Substitutions in a minibinder against Bacteroidota shikimate kinase

The target is shikimate kinase from Bacteroidota: MKIVLMGYMGSGKTAMGKYLNRMLGLKTIDLDKYIEHIEEMSVSEIFRRYGEGGFREMECFHLRQIMADEDNFVLSLGGGTPCFKGNMDFLKGKCTSVYLSASPLVLAERLACSSTKRPLLKGKTGDQLLEYVRQSLSQRERYYKMADFELSVETLSIDESGEALVRLIKENGIA

The starting binder is: MDERELEEFVRARAKASGFTGEEAEAILEVLKNEALREAFVDMLEDFKENGRENDPESQKLLDHLFEKLIKRAERKQ

Predicted complex (target, then binder):
Amino acid sequence: MKIVLMGYMGSGKTAMGKYLNRMLGLKTIDLDKYIEHIEEMSVSEIFRRYGEGGFREMECFHLRQIMADEDNFVLSLGGGTPCFKGNMDFLKGKCTSVYLSASPLVLAERLACSSTKRPLLKGKTGDQLLEYVRQSLSQRERYYKMADFELSVETLSIDESGEALVRLIKENGIA
Amino acid sequence: MDERELEEFVRARAKASGFTGEEAEAILEVLKNEALREAFVDMLEDFKENGRENDPESQKLLDHLFEKLIKRAERKQ
């Protein structure tokens, strides 16, 4: 079973991965953390050394390595991974992809309350954060909607969203 | 780019970057995986289409990826 989660920052991909690990025994892989571990440097340092394009090429290679070498996982993509050349086409027929969706308002609220520091959001609060999220999501969502399934997390808790995803997996005969 | 062209490119580029012949063959062994080969070839063609095949950032990335592919071959041993 290969489950791939995508969505904007604040959509709950990490928490969903933990839920699926508990309920289905799937190992959790975060693509960007996996890259940081293998490269022994942060995403910020990779951007500085090789550019954003270089980081996206690394995401492309490591996504393919994971799909070739691993099984029984839930993989969380970086927010920009689905938007990079051919990644969504590559995933087609090789996994079950799920877009965790929410409105820009809900995403901005979750990000404003998050203890996680994100460089792209530094200094943005209130309406500035909302407008940044709205604009950024509008550029990415068409790629996220290429996923096999969309699950709204707009009004659901993590547990409710996880239960909905497990039900979706069972109802579609995903093994 | 066909399989023969890829082999010629990898051997020539690895030699130019100071990698050994054994290291070049290790890279090619990893690239027998169709998905990894396709990603590598697509990257090279993107560099050519955008006139970036000789810029320093692209060259640094290529050398870095060669190092990672060699390490992958070593771990699969």
């Amino acid at each position: 079973m290969k489950i791939v989660l995508m969505g904007y920052m604040g959509s709950g991909k990490t928490a969903m991965g933990k839920y699926l690990n508990r309920m289905l025994g799937l190992k959790t892989i975060d693509l960007d953390k996996y890259i940081e571990h293998i490269e022994e440097m942060s995403v910020s340092e990779i951007f500085r050394r090789y550019g954003e394009g270089g980081f996206r090429e690394m995401e492309c290679f490591h996504l393919r390595q994971i799909m070739a070498d691993e099984d029984n996982f839930v993989l969380s993509l970086g927010g920009g991974t689905p938007c990079f050349k051919g990644n969504m086409d590559f995933l087609k027929g090789k996994c079950t992809s799920v877009y965790l969706s929410a409105s820009p308002l809900v995403l901005a609220e979750r990000l404003a309350c998050s203890s996680t520091k994100r460089p792209l959001l530094k200094g943005k609060t209130g309406d500035q954060l909302l407008e940044y999220v709205r604009q950024s999501l509008s550029q990415r969502e068409r790629y996220y909607k290429m996923a096999d399934f969309e699950l709204s997390v707009e009004t659901l808790s993590i547990d409710e969203s996880g239960e909905a995803l497990v039900r979706l997996i069972k109802e579609n005969g995903i093994a | 780019m066909d399989e023969r062209e890829l082999e010629e490119f990898v051997r020539a580029r690895a030699k130019a970057s100071g990698f050994t012949g054994e290291e070049a063959e290790a890279i090619l062994e990893v690239l027998k995986n169709e998905a990894l080969r396709e990603a590598f070839v697509d990257m090279l063609e993107d560099f050519k289409e955008n006139g970036r095949e000789n810029d320093p950032e692209s060259q640094k990335l290529l050398d870095h990826l060669f190092e990672k592919l060699i390490k992958r071959a070593e771990r699969k041993q």

All structures and binding effects described here are computed, not measured.

The first step puts leucine in place of Lys68, in binder helix 4, and the complex is predicted to hold together far more tightly than the starting one. The lysine forms a salt bridge with target Glu39 and a hydrogen bond to the target's Ile38 backbone, whereas leucine rests against target His62. Binder Leu65 also reaches target Met58, while binder Glu57 leaves target Tyr50. Compact nonpolar packing seems worth more here than the polar links. Leu68 is carried forward.

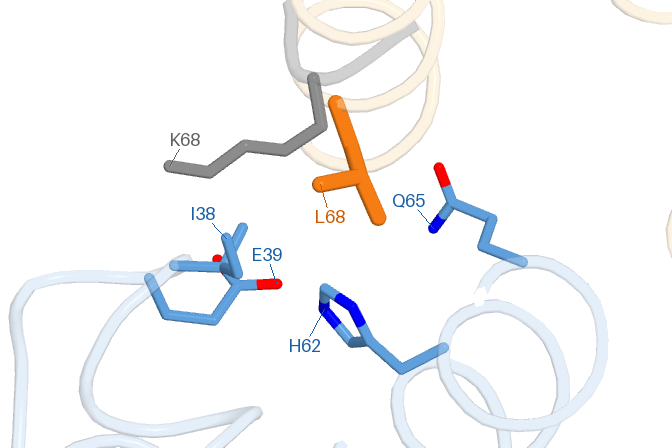
Leucine (orange) in place of Lys68 (gray), with target Ile38, Glu39, His62 and Gln65 (blue). Each close-up shows one of several predicted models, with close polar atoms joined by dashes; a bond that most other predictions lack is treated as absent in the text.

When helix 4 receives isoleucine in place of Leu65 and tyrosines in place of Leu68 and Lys76, predicted binding falls far below that of the best design so far. Ile65 keeps target Phe61 but loses Met58, Tyr68 adds target Phe61 and Gln65, and Tyr76 trades a salt bridge with target Asp69 for a hydrogen bond and packing. Ring bulk or the lost charge pair could be responsible.

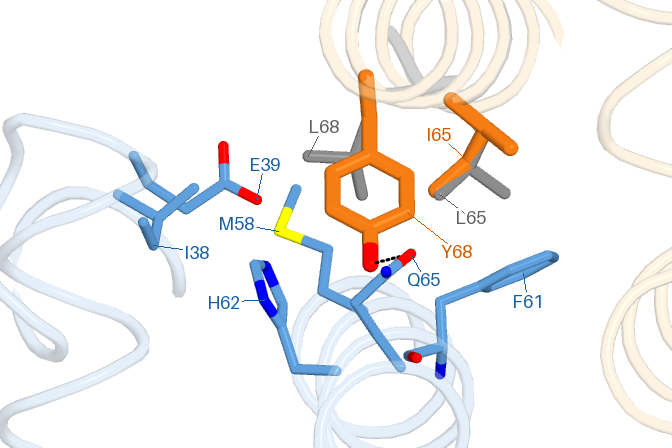
Tyrosine in place of Leu68 and isoleucine in place of Leu65, with target Met58, Phe61, His62 and Gln65.

With valine in place of Ala39, asparagine in place of Asp42 and aspartate in place of His64, modelled binding is sharply down. In helix 3, Val39 adds target Cys60 and position 42 stays peripheral. In helix 4, His64 hydrogen-bonds to target Glu39 and Tyr50 and lies against Met58. Aspartate gains a salt bridge to target Arg49, but loses Met58 and brings a like charge near Glu39, a plausible cost.

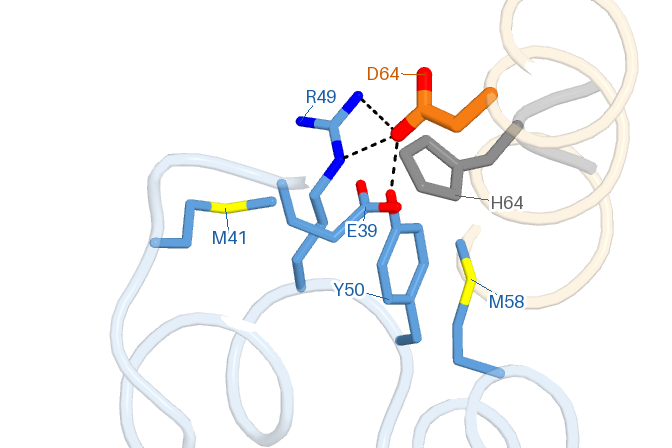
Aspartate in place of His64, with target Glu39, Arg49, Tyr50 and Met58.

Taken alone, lysine in place of Arg72 in helix 4 gives a variant expected to bind far less tightly than the best design so far. Both residues touch target Gln65 and pair with target Asp69, so their own contacts do not explain this. Elsewhere, binder Leu61 and Leu65 lose target Met58 and binder Leu68 loses target His62, suggesting that the helix sits less snugly.

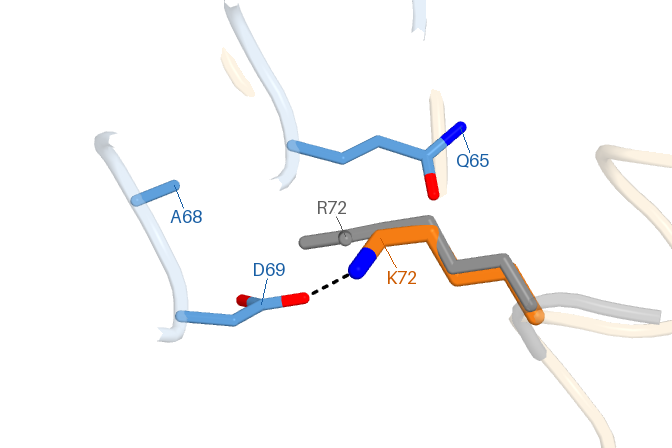
Lysine in place of Arg72, with target Gln65, Ala68 and Asp69.

Arginine in place of Leu36, glutamate in place of Asp42 and arginine in place of Lys71 together greatly weaken predicted binding. No reliable bound arrangement emerges. Beforehand, Leu36 in helix 3 lies against target Arg64 and Gln65, Asp42 grazes target Lys85, and Lys71 engages target Ile38 and Glu40. Repulsion between the new Arg36 and target Arg64 is one possible cause.

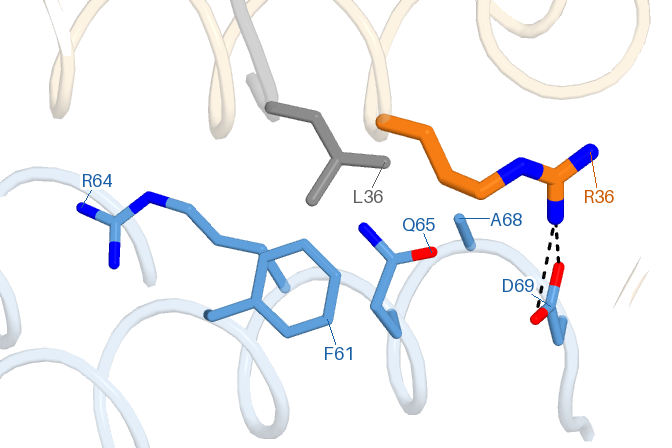
Arginine in place of Leu36, with target Phe61, Arg64 and Gln65.

As a result of glutamate in place of Leu36, much predicted affinity is lost. The binder cannot be placed with confidence, although the new charge might have complemented target Arg64. Leucine probably covers the carbon-rich stems of target Arg64 and Gln65, a role poorly suited to a charged group.

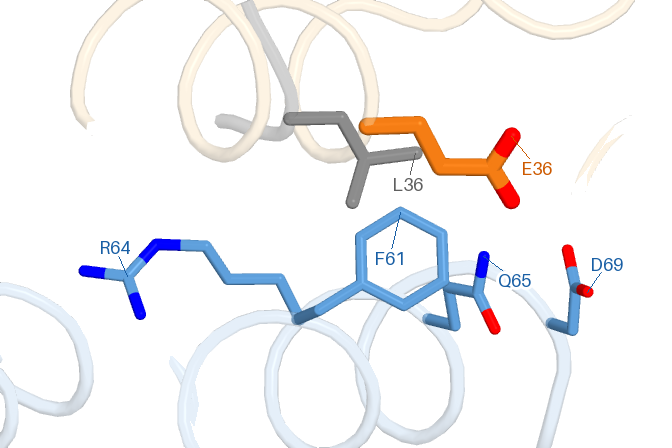
Glutamate in place of Leu36, with target Phe61, Arg64 and Gln65.

The variant with histidine in place of Leu61 is predicted to bind far less tightly than the best design so far. This helix 4 leucine nestles against target Gly54, Glu57 and Met58, and with histidine the binding geometry becomes uncertain. The space beside the glycine appears to suit an aliphatic side chain better than a polar ring.

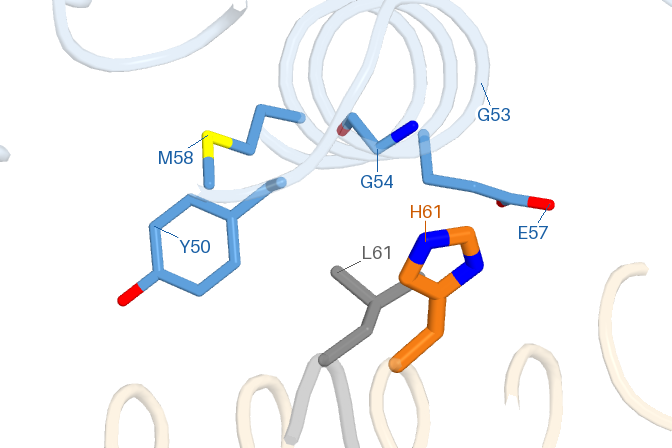
Histidine in place of Leu61, with target Tyr50, Gly54, Glu57 and Met58.

When arginine in place of Leu61 is introduced with glutamates in place of Lys71 and Arg75, computed binding is greatly weakened. No dependable complex is obtained. The step removes the same leucine packing and reverses two helix 4 charges near the target's acidic Glu40 and Asp69, and either change could contribute.

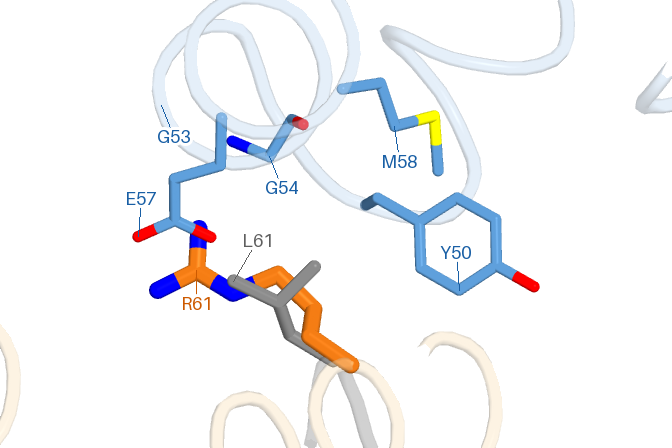
Arginine in place of Leu61, with target Tyr50, Gly54, Glu57 and Met58.

With arginine in place of Leu69 in helix 4, predicted binding is down against the best design so far. Leucine only brushes target Phe61, while arginine presses on it. Binder Leu68 also gains that ring, but Ala39 and Phe40 of the binder lose it, so the arginine may displace useful nonpolar packing by helix 3.

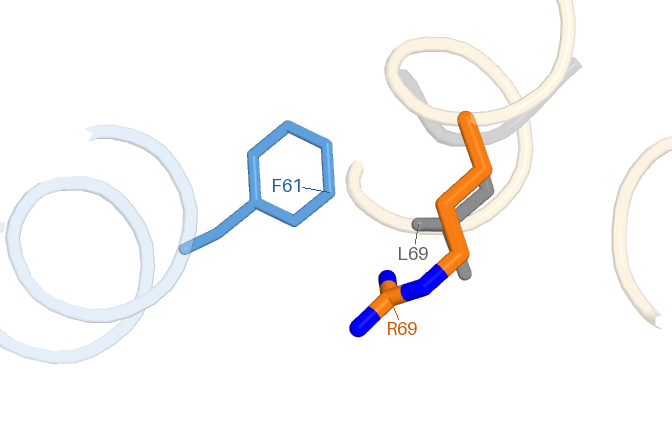
Arginine in place of Leu69, with target Phe61.

On its own, valine in place of Ala35 in helix 3 is expected to make binding far less tight. Alanine fits against target Arg64 and Phe90, whereas the valine variant has no trustworthy placement. Branching next to the backbone may fit badly here or strain the helix, though no new contacts are available to confirm this.

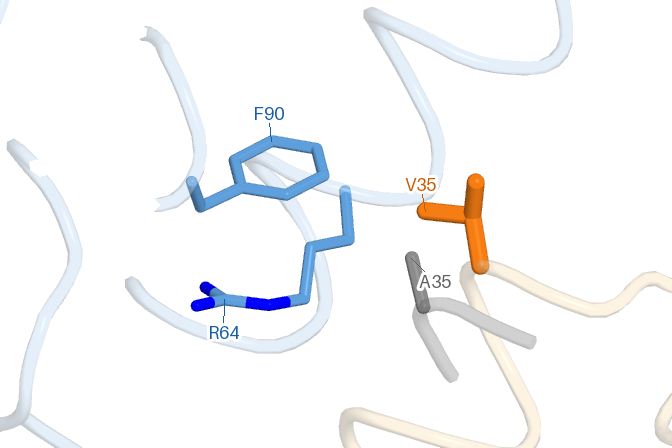
Valine in place of Ala35, with target Arg64 and Phe90.

Aspartate in place of Ala35 strengthens predicted binding. It gives up target Arg64, stays against target Phe90 and forms a salt bridge with target Lys94. The position can therefore accept something larger than alanine, and the complementary charge probably supplies the gain. Asp35 joins Leu68 in the best design so far.

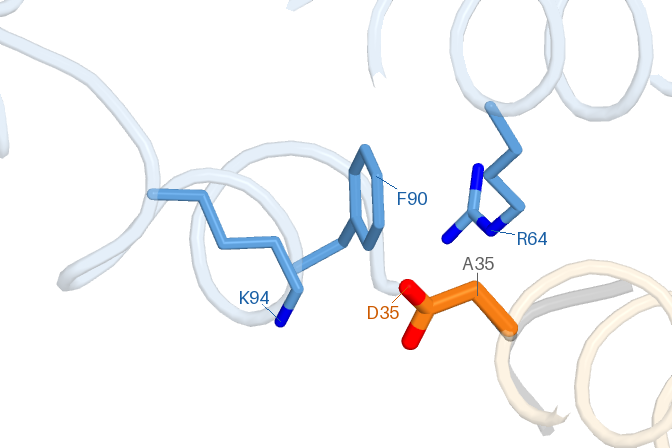
Aspartate in place of Ala35, with target Arg64, Phe90 and Lys94.

As a result of arginine in place of Asp46, threonine in place of Ser58 and isoleucine in place of Leu65, predicted affinity is gained. Asp46 in helix 3 pairs with target Lys85 but sits near the like charge of target Glu57. Arginine instead pairs with that glutamate and leans on target Phe84. In helix 4, position 58 makes no lasting contact either way, and Ile65 adds target Met58 to Phe61. Binder Met43 and Leu68 also reach target Phe61. Turning repulsion into attraction is a plausible explanation, but no variant isolates it. All three substitutions are carried forward.

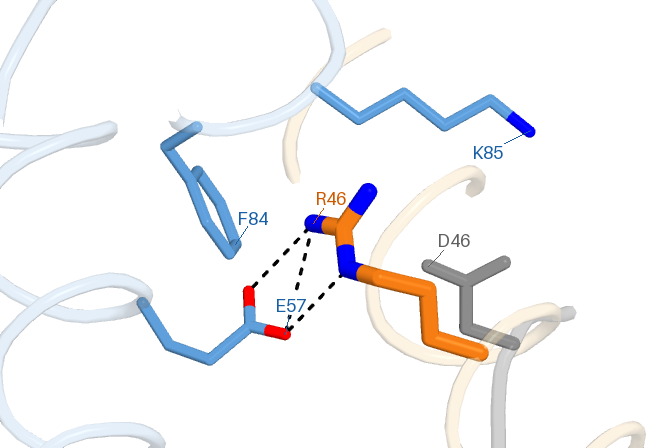
Arginine in place of Asp46, with target Glu57, Phe84 and Lys85.

The variant with methionine in place of Leu36 is modelled to bind about as tightly as the best design so far. Leucine by now touches only target Gln65, and methionine adds target Phe61 without evident benefit. Either nonpolar side chain seems adequate, and leucine stays.

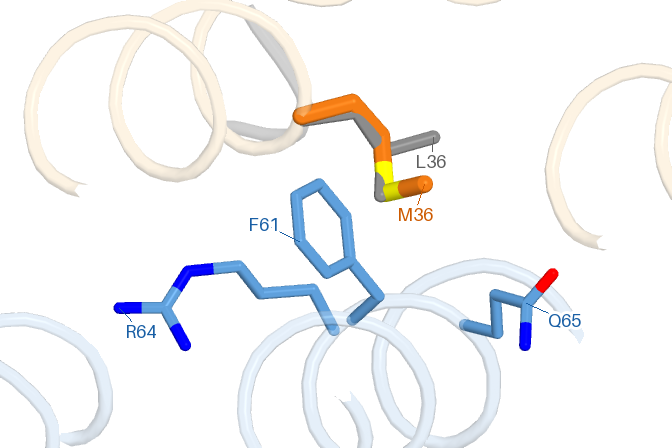
Methionine in place of Leu36, with target Phe61, Arg64 and Gln65.

When the binder takes methionine in place of Phe47, phenylalanine in place of Leu68 and tyrosine in place of Lys71, predicted binding is greatly weakened. Positions 47 and 71 lose their marginal contacts, while Phe68 adds target Ile38 and Gln65 to Phe61 and His62. In helix 3, however, binder Asp35 loses target Phe90 and Lys94, and binder Phe40 loses target Phe61. The larger ring may lever that helix away, although its effect is not separated from the others.

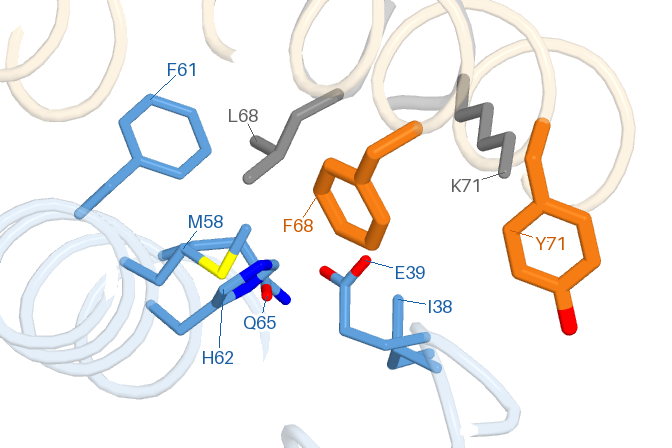
Phenylalanine in place of Leu68 and tyrosine in place of Lys71, with target Ile38, Phe61, His62 and Gln65.

With lysine in place of Arg75, near the end of helix 4, computed binding is essentially flat. Arginine hydrogen-bonds to target Gln65 and lysine finds no steady partner, which suggests that this bond contributes little. Arg75 is retained.

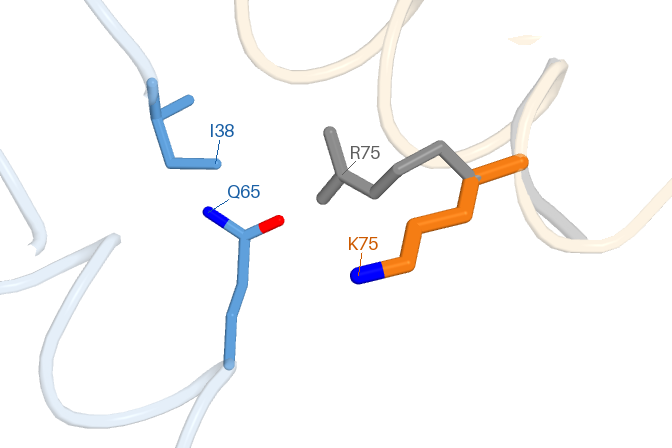
Lysine in place of Arg75, with target Ile38 and Gln65.

Taken together, asparagine in place of Phe40, glutamate in place of Leu61 and arginine in place of His64 are expected to make binding far less tight. The variant cannot be reliably positioned. The original residues cover target Phe61, Met58 and Tyr50, and the histidine hydrogen-bonds to target Glu39 and Tyr50, so the step probably dismantles the center of the interface.

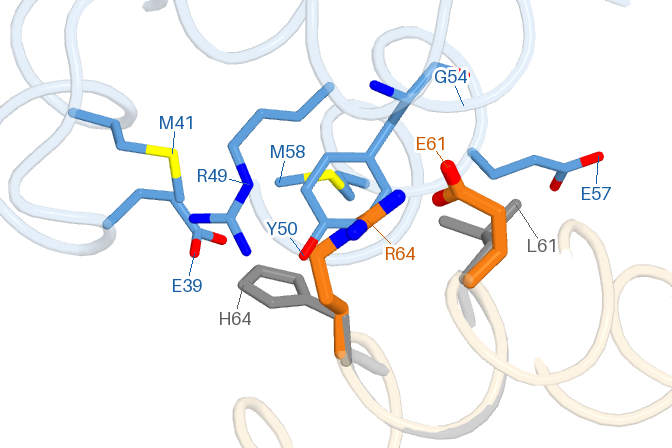
Arginine in place of His64 and glutamate in place of Leu61, overlaid on the earlier design's pose, with target Glu39, Tyr50, Glu57 and Met58.

Arginine in place of Lys71 in helix 4 leaves predicted binding about unchanged. Lysine now only skims target Ile38, while arginine forms a salt bridge with target Glu39. The cost of shedding water and fixing a flexible side chain may offset the attraction. Lys71 stays.

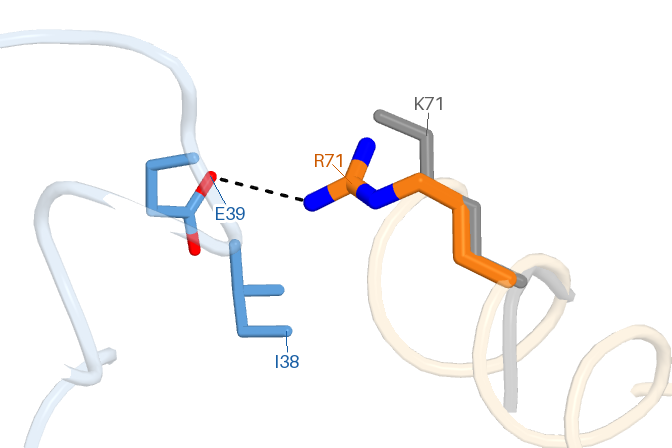
Arginine in place of Lys71, with target Ile38 and Glu39.

The best design overall carries Asp35, Arg46, Thr58, Ile65 and Leu68, has a confidently modelled interface and is predicted to bind far more tightly than the starting binder. Its sequence is: MDERELEEFVRARAKASGFTGEEAEAILEVLKNEDLREAFVDMLERFKENGRENDPETQKLLDHIFELLIKRAERKQ

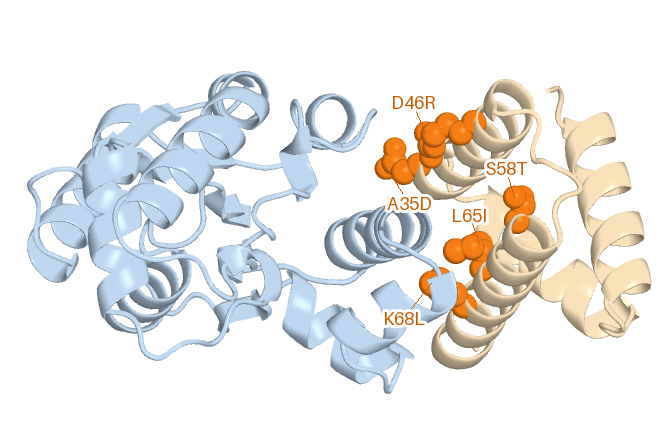
The final complex, with the target pale blue, the binder pale orange and side chains that differ from the start as orange spheres.

The predictions favor a nonpolar face on binder helices 3 and 4, covering the target around Met58 and Phe61. Binder Ala39, Phe40, Met43, Leu61, Ile65, Leu68 and Leu69 supply it, with leucine or methionine at position 36. Leucine at 68 has the clearest support, and aromatic rings there appear only in combinations that fare much worse. Histidine at 61, arginine at 69, glutamate at 36 and valine at 35 are each disfavored on their own.

Around that face, the predictions favor matched polar partners: binder Asp35 for target Lys94, and arginine over lysine at binder position 72, beside target Asp69. Binder Arg46 for target Glu57, and binder His64 for target Glu39 and Tyr50, also appear suitable, although the evidence comes from combined substitutions. Acidic side chains near the target's carboxylates seem best avoided, as do extra contacts that come at the expense of central packing.